A tryptophan on one of the target's helices lay at the heart of the binding site, among phenylalanine, leucine and methionine side chains. The target was a Zf-RVT domain-containing protein from Cephalotus follicularis, or possibly one domain of it, and the binder was a 69-residue, four-helix miniprotein.

Target sequence: MDWHSSCIYKHAFCLWLAIMVAHRTRDKLLLLGIVDSALCPFNCGENESTEHLFFACPFTQQIWMQILNMCNVKRQIAPWSDEIQWMIDHSRGNKFPQTLRKLAFAATIYHVWMERNRRCFKNNFLNPDHIIHKIQGHVAAKLWSQKNPMVQAGEHYLSLGCNWGLFG

Starting binder: QIELTKEQIEAIKEYIDAAGELFEKYDKGEITVKEIMYSKEIAKKLKKVLKAMPNYEEPEIFDAIEEKA

Modelled complex:
């Protein structure tokens, strides 16, 4: 499986906007005169840029850190361009851990963006655990739609299957 | 409720498909990660998407994209 064929389509589109630095973060909206402030919608005290949103912001960083832990990845979160580099370099191929990391990365970008938009334009905010649960649910549903996840995870990847709710 | 035009759908598919082709070249060792991240071809296709739908980041657009995939 490659990146776009294994991903949920809307997640893949959202991920590519982030890679190309095309999301309209508040720093860009301020320059365009659309907003009065570039302050991050998660109220962390810093300005919102693509680099901040993915994943320097304390709110979004805790989400990504937990998702990495669920993928059994032990690393410090790097600046956005280096994070993209690491994910691409370490998710080559189509074994279960690589497929899971690709799905999780795209799903995280999407759901962080959706929550950021809720905070900008709506008033029904989700906490980090709820967002993580949505990411887990969407990734699990995608895996079930492709092939039996128990067969994909097999006996070799039981810890990963459990982390993503595939055996329970 | 947002319905995408045929031109909007084609622009989005061209963008995503071009991105997928870059990953295939990367897997074959033909290009680097930086060539993916800074691709002029992808930037050009993104510009076409932005011109076709200036509201491309509204939540309903993402759902419409998924329905047409």
């Amino acid at each position: 499986m490659d990146w776009h064929s294994s991903c949920i389509y809307k997640h893949a589109f959202c991920l590519w906007l982030a890679i190309m630095v095309a999301h309209r973060t508040r720093d860009k909206l301020l320059l365009l005169g659309i907003v009065d402030s570039a302050l991050c919608p998660f109220n962390c005290g810093e300005n919102e840029s693509t680099e901040h949103l993915f994943f320097a912001c304390p709110f979004t960083q805790q989400i990504w850190m937990q998702i990495l832990n669920m993928c059994n990845v032990k690393r410090q979160i790097a600046p956005w361009s280096d994070e993209i580099q690491w994910m691409i370099d370490h998710s080559r191929g189509n074994k279960f851990p690589q497929t899971l990391r690709k799905l999780a990365f795209a799903a995280t970008i999407y759901h962080v963006w959706m929550e950021r938009n809720r905070r900008c334009f709506k008033n029904n905010f989700l906490n980090p655990d709820h967002i993580i649960h949505k990411i887990q649910g969407h990734v699990a549903a995608k895996l079930w739609s492709q092939k039996n996840p128990m067969v994909q995870a097999g006996e070799h990847y039981l810890s990963l299957g459990c982390n993503w709710g595939l055996f329970g | 409720q947002i319905e995408l035009t045929k031109e909007q759908i084609e622009a989005i598919k061209e963008y995503i498909d071009a991105a997928g082709e870059l990953f295939e070249k990367y897997d074959k060792g033909e290009i680097t990660v930086k060539e993916i991240m800074y691709s002029k071809e992808i930037a050009k296709k993104l510009k076409k998407v932005l011109k076709a739908m200036p509201n491309y980041e509204e939540p309903e657009i993402f759902d419409a994209i998924e329905e047409k995939a």

All structures and outcomes were computed, and none was confirmed by experiment. At the start, binder helices 1 to 3 surrounded that tryptophan, target W16. Binder Y56 and E57 met the target's A22–R24 loop, and binder F62 sat among target K10, F13, C14, L17, Y110, W113 and M114. The starting design served as the first lead. Substitutions always refer to the binder.

## Trial 1: positions 16, 23 and 42

The substitutions were I to V at position 16 and F to M at 23, in helix 1, and I to L at 42, in helix 3. I16 had touched target H4, Y9 and F13, F23 target W3, W16 and I88, and I42 target W16 and M20. Predicted affinity increased, and the variant became the current lead. V16 now met target A12 and F13, M23 lost target W3, and L42 kept the same partners. Binder E66 also lost its hydrogen bonds to the target backbone. Since all three side chains stayed hydrophobic, a better fit of shapes may explain the gain.

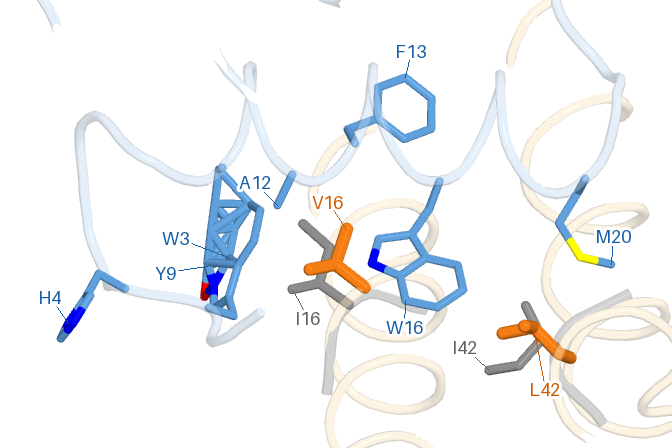
I to V at 16 and I to L at 42, with old side chains gray, new ones orange, and target residues including F13, W16 and M20 blue. Dashes in these pictures mark polar contacts in a single prediction; some don't hold up in repeat predictions, and the text doesn't count them.

## Trial 2: positions 13 and 64

This trial changed K to H at position 13 and A to S at 64. K13 had rested against target Y9, while A64 had no lasting contact. Predicted affinity was much lower. No reliable binding pose emerged. Histidine may have been a poor replacement for lysine against the tyrosine ring, or serine may have weakened helix 4.

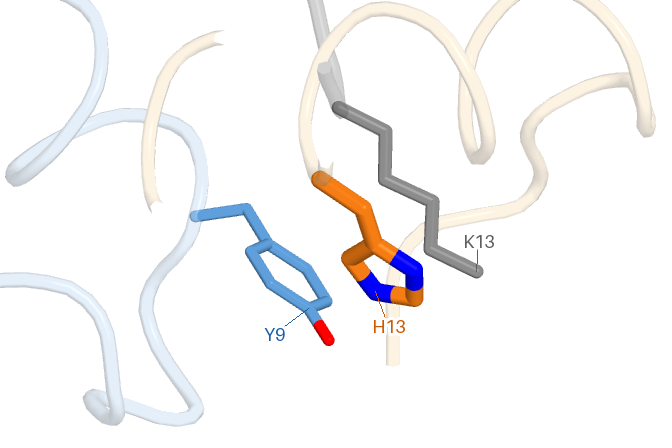
K to H at 13, with target Y9.

## Trial 3: positions 58, 59 and 61

The variant carried E to I at loop position 58, with P to R at 59 and I to F at 61 in helix 4. None of the old residues touched the target consistently. Predicted affinity decreased sharply, and the binder could not be placed with confidence. Lost contacts offered no explanation, but proline often helps start a helix, and its removal may have unsettled this segment.

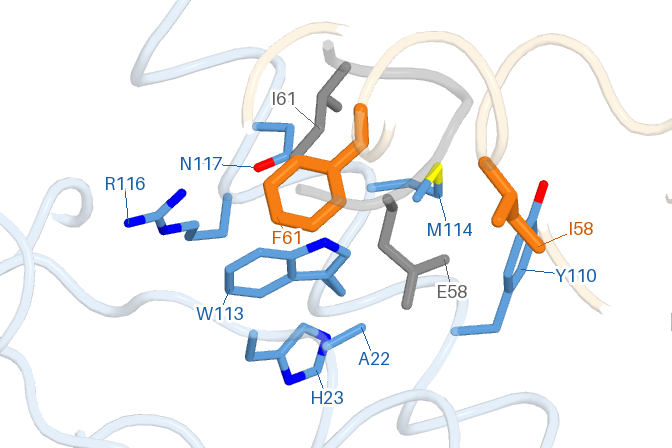
I to F at 61 and E to I at 58, with target residues including H23, W113 and M114.

## Trial 4: positions 15, 59 and 68

The substitutions were Y to K at position 15, P to V at 59 and K to E at 68. Only Y15 had steady contacts, lying against target F13 and W16 and hydrogen bonding to the latter's backbone. Predicted affinity was far lower, with no dependable pose. Replacing an aromatic ring with a charge on this hydrophobic surface was a plausible cause, though the proline was also lost again.

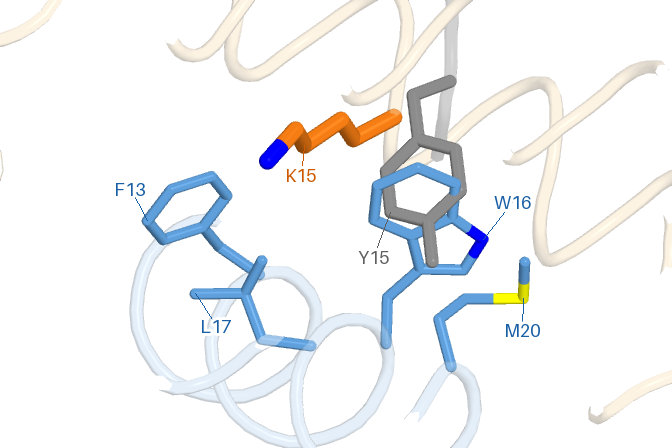
Y to K at 15, with target F13, W16, L17 and M20.

## Trial 5: positions 13, 17 and 19

Helix 1 received K to R at position 13, D to N at 17 and A to S at 19. K13 had touched target Y9 and A19 target W16, whereas D17 had no regular partner. A large decrease in predicted affinity followed, and the pose was uncertain. A hydroxyl beside the tryptophan may have been unfavorable, as may a second departure from lysine at 13.

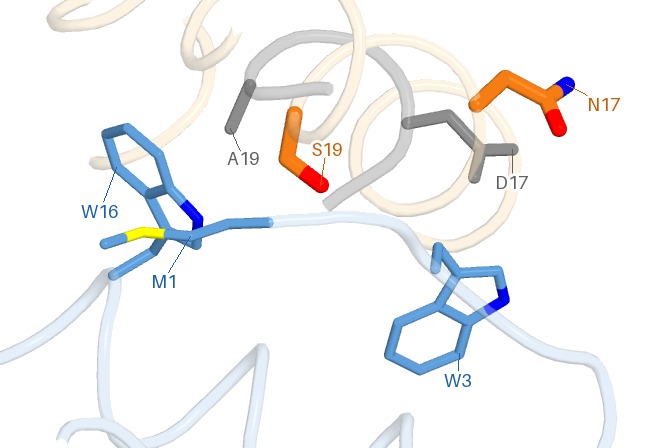
A to S at 19 and D to N at 17, laid onto the earlier pose, with target M1, W3 and W16.

## Trial 6: positions 19, 42 and 60

This trial combined A to M at position 19, L to P at 42 and E to Q at 60. A19 and L42 had both met target W16, L42 also reached target M20, and E60 had no steady contact. Predicted affinity decreased greatly. M19 touched target W16 and M20, P42 kept only M20, and binder V16 lost target A12 and F13. Proline probably distorted helix 3, and methionine may have crowded a space suited to alanine.

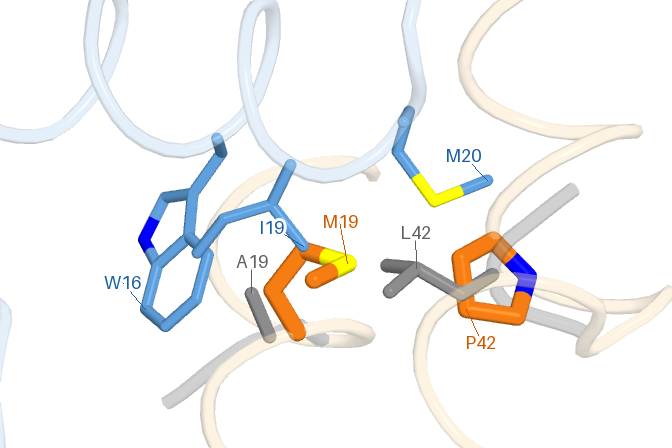
A to M at 19 and L to P at 42, with target W16, I19 and M20.

## Trial 7: positions 60 and 61

Helix 4 received E to F at position 60 and I to L at 61, neither of which had consistently touched the target. Predicted affinity was essentially unchanged, and the current lead was retained. F60 found no partner, L61 only grazed target F13, and binder P59 gained contact with target F121. The new side chains apparently lay too far toward the edge to add much.

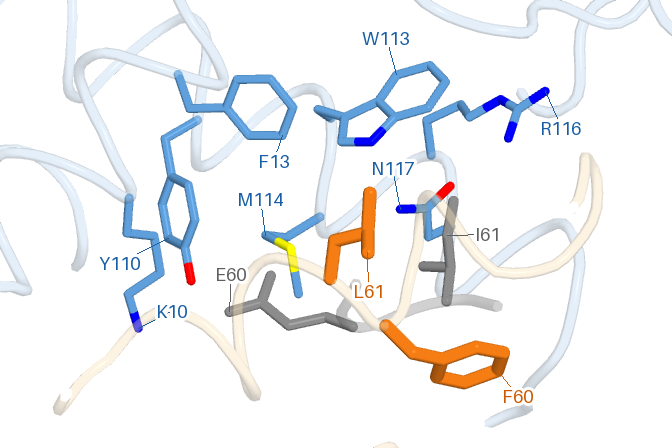
E to F at 60 and I to L at 61, with target residues including F13, W113 and M114.

## Trial 8: positions 12, 46 and 60

The substitutions were I to V at position 12, L to Q at 46 and E to M at 60. I12 had touched target F13, L46 in helix 3 had touched target M20, and E60 had no partner. Predicted affinity was lower. The pose shifted: V12 lost target F13, Q46 moved to target A22, M60 stayed free, and binder M37 lost target I84. A shorter side chain at 12 and a polar one at 46 probably covered the hydrophobic surface less well.

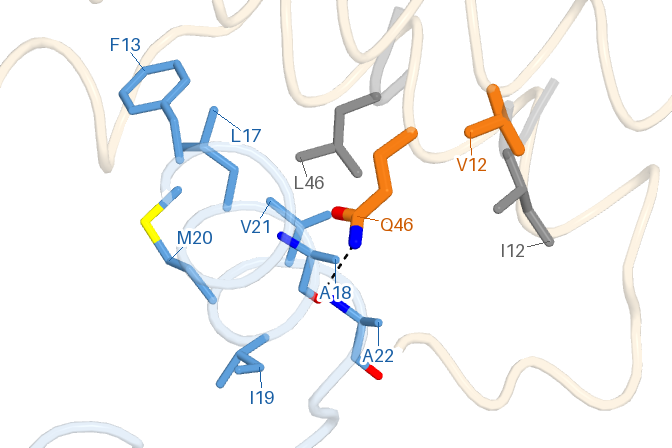
L to Q at 46 and I to V at 12, with target residues including F13, M20 and A22.

## Trial 9: positions 12 and 17

This trial changed I to E at position 12, which faced target F13, and D to E at 17, which had no steady contact. Predicted affinity decreased steeply, and no trustworthy pose was found. A carboxylate is costly to bury against phenylalanine, making position 12 the likelier cause.

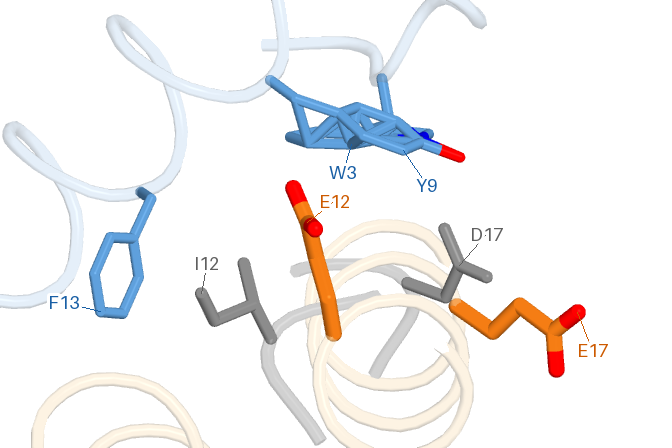
I to E at 12 and D to E at 17, laid onto the earlier pose, with target W3, Y9 and F13.

## Trial 10: positions 65 and 69

Near the C-terminus, the substitutions were I to V at position 65 and A to K at 69. Both had touched target Y9 in the starting design, but neither did so steadily in the current lead. Predicted affinity was much lower, and the binder's placement was unresolved. The contacts did not explain this, although valine's weak preference for helices may have contributed.

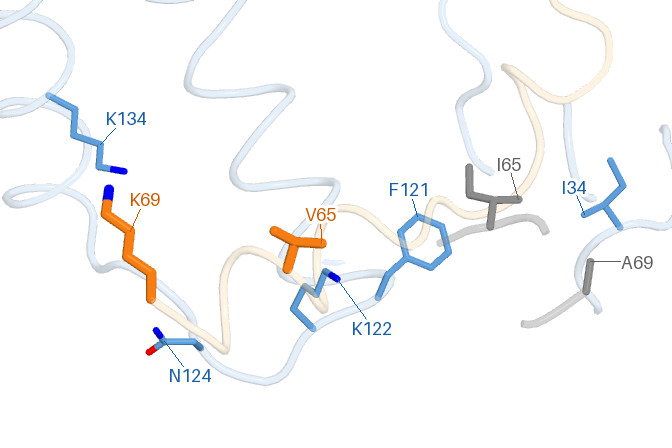
I to V at 65 and A to K at 69, laid onto the earlier pose, with target residues including F121, K122 and N124.

## Trial 11: positions 26, 53 and 58

The variant carried Y to S at position 26, M to V at 53 and E to Y at 58. Y26, in helix 1, had lain against target I88 and R92 and hydrogen bonded to target D89 and R92. In the loop, M53 had touched target F13 and E58 had no partner. Predicted affinity decreased markedly, with no credible pose. Serine probably lacked both the surface and the reach of tyrosine, though the loop substitutions may have shared the cost.

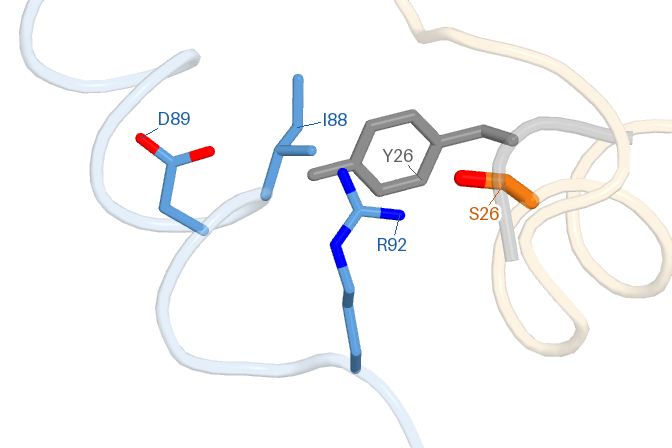
Y to S at 26, with target I88, D89 and R92.

## Trial 12: positions 58 and 68

This trial changed E to D at loop position 58 and K to E at 68 in helix 4. Neither old residue had a lasting target contact. Predicted affinity was far higher, and the variant became the current lead. The new residues made no steady contacts either, while binder V16 exchanged target A12 for H4. The contacts did not account for so large a gain. Added negative charge may have suited target K10 and R24 at a distance, or aspartate may have stabilized the start of helix 4. E68 had also appeared in trial 4, where the accompanying substitutions presumably dominated.

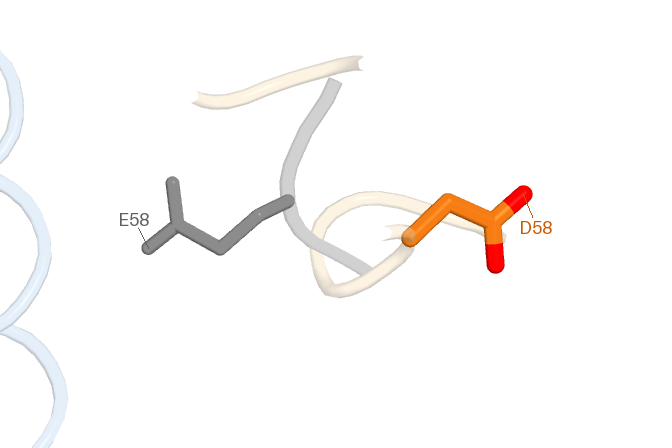
E to D at 58, with the old binder laid onto the new pose and no target residue close enough to draw.

## Trial 13: positions 12 and 66

The substitutions were I to L at position 12 and E to L at 66. I12 had touched target F13. In the current lead, E66 of helix 4 lay against target Y9 and K10 and hydrogen bonded to their backbone. Predicted affinity was far lower, and the pose could not be established. Leucine at 66 could offer neither charge nor side-chain hydrogen bonds, and position 12 may have required isoleucine's particular shape.

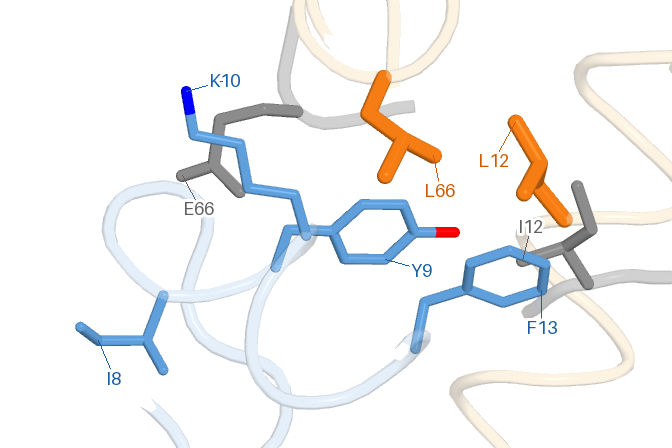
E to L at 66 and I to L at 12, with target I8, Y9, K10 and F13.

## Trial 14: positions 16 and 66

This trial paired V to A at position 16 with E to Q at 66. V16 had touched target H4, Y9 and F13, and E66 had engaged target Y9 and K10. Predicted affinity decreased substantially. In a shifted pose, A16 had no partner, Q66 merely brushed target I8, and binder I12 and Y15 both lost target F13. A new salt bridge from binder D27 to target R92 did not compensate. Alanine was probably too small, and glutamine lacked the charge to attract the lysine.

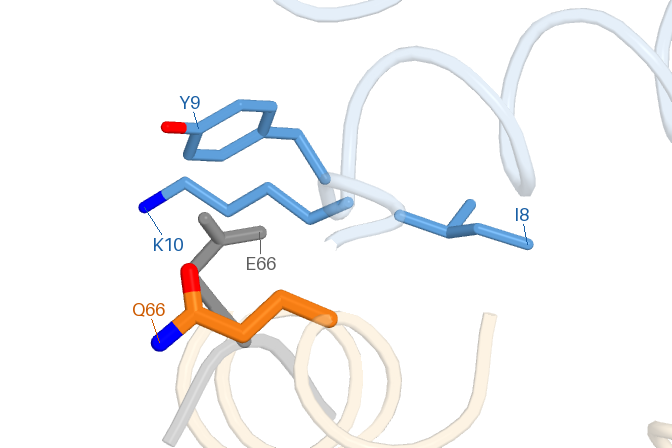
E to Q at 66, with target I8, Y9 and K10.

## Trial 15: positions 17, 23 and 57

The substitutions were D to N at position 17, M to L at 23 and E to D at 57. D17 had grazed target H4 and Y9, and M23 had touched target W3, W16 and I88. E57, in the loop, had hydrogen bonded to target H23, W113 and the R24 backbone. Predicted affinity increased, making this variant the current lead. N17 hydrogen bonded to target H4, L23 kept the same partners, and binder D57 and D58 both formed salt bridges with target R24. The shorter acid may have brought the loop closer to the arginine, although no substitution was tested alone. N17's presence here suggested that it had not driven the loss in trial 5.

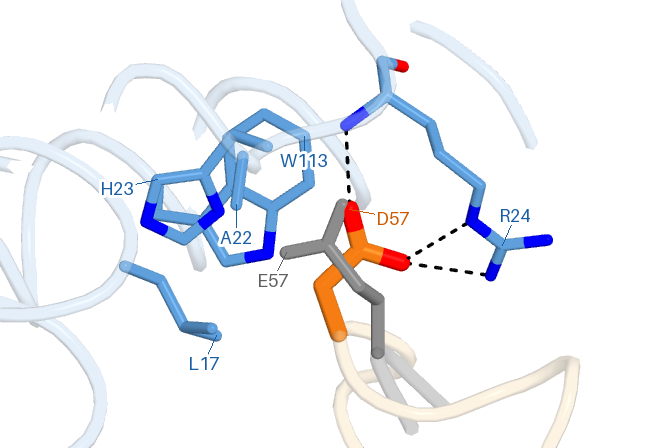
E to D at 57, with target residues including H23, R24 and W113.

## Trial 16: positions 46 and 61

This trial changed L to M at position 46 and I to V at 61. L46 had touched target M20 and A22, and I61 had skimmed target F13. Predicted affinity was much lower. M46 reached target W16, L17 and M20, V61 had no contact, and binder V16 lost target Y9. Binder D63 gained a salt bridge to target K10 and E66 regained its hydrogen bonds to the target backbone, so new contacts did not ensure a gain. Methionine may have disturbed the fit, or valine may have supported helix 4 less well.

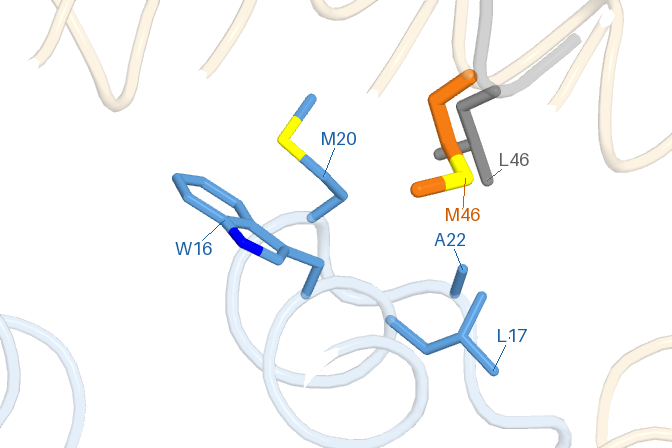
L to M at 46, with target W16, L17, M20 and A22.

## Trial 17: positions 23, 55 and 66

The variant carried L to M at position 23, N to D at 55 and E to F at 66. L23 had touched target W3, W16 and I88, N55 had grazed target R24, and E66 had formed a salt bridge with target K10. Predicted affinity decreased. M23 and D55 kept the same contacts, but F66 met target Y9 instead of K10. Binder D57 traded its salt bridge to target R24 for hydrogen bonds to target H23 and W113. The lost charge pairs were a likely cause.

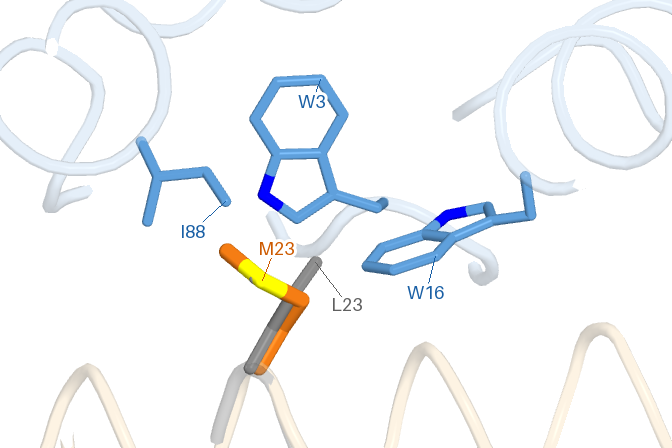
L to M at 23, with target W3, W16 and I88.

## The resulting design

The best design came from trial 15 and carried V16, N17, L23, L42, D57, D58 and E68. Its predicted affinity was far higher than the starting design's, and its interface was modelled with confidence.

Final binder: QIELTKEQIEAIKEYVNAAGELLEKYDKGEITVKEIMYSKELAKKLKKVLKAMPNYDDPEIFDAIEEEA

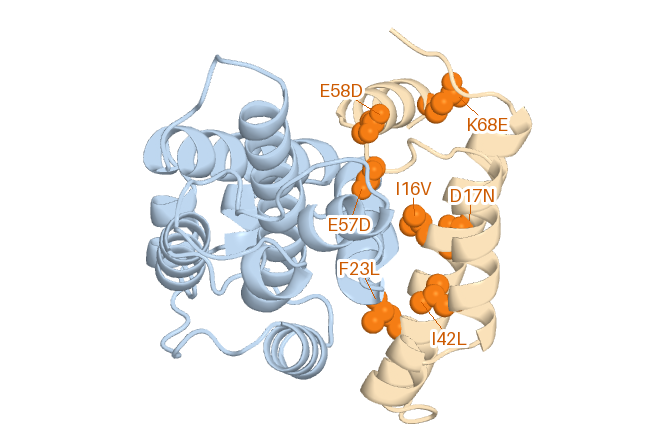
The final complex, with the target pale blue, the binder pale orange and side chains that differ from the start as orange spheres.

The predictions favored close hydrophobic cover of target F13, W16 and M20, supplied by binder I12, Y15, V16, A19, L23, L42 and L46. Aromatic residues flanked this center, with binder Y26 at target I88, D89 and R92, Y56 at the target's A22–R24 loop, and F62 between target F13 and W113. Positions 56 and 62 were never varied, so their importance rested on contacts alone. At the rim, the predictions favored short acids at binder positions 57 and 58 for target R24, glutamate at 66 for target K10, and asparagine at 17 for target H4.

Because substitutions always came in groups, the warnings were also inferences. The predictions disfavored polar or charged side chains at binder positions 12, 15, 19 and 46, small ones at 16 and 26, proline within helix 3, and loss of the acid at 66. Replacing binder K13 or P59 always accompanied lower predicted affinity, as did even conservative substitutions at 12 and 46, suggesting that this target required the particular shape of a side chain as well as its chemistry.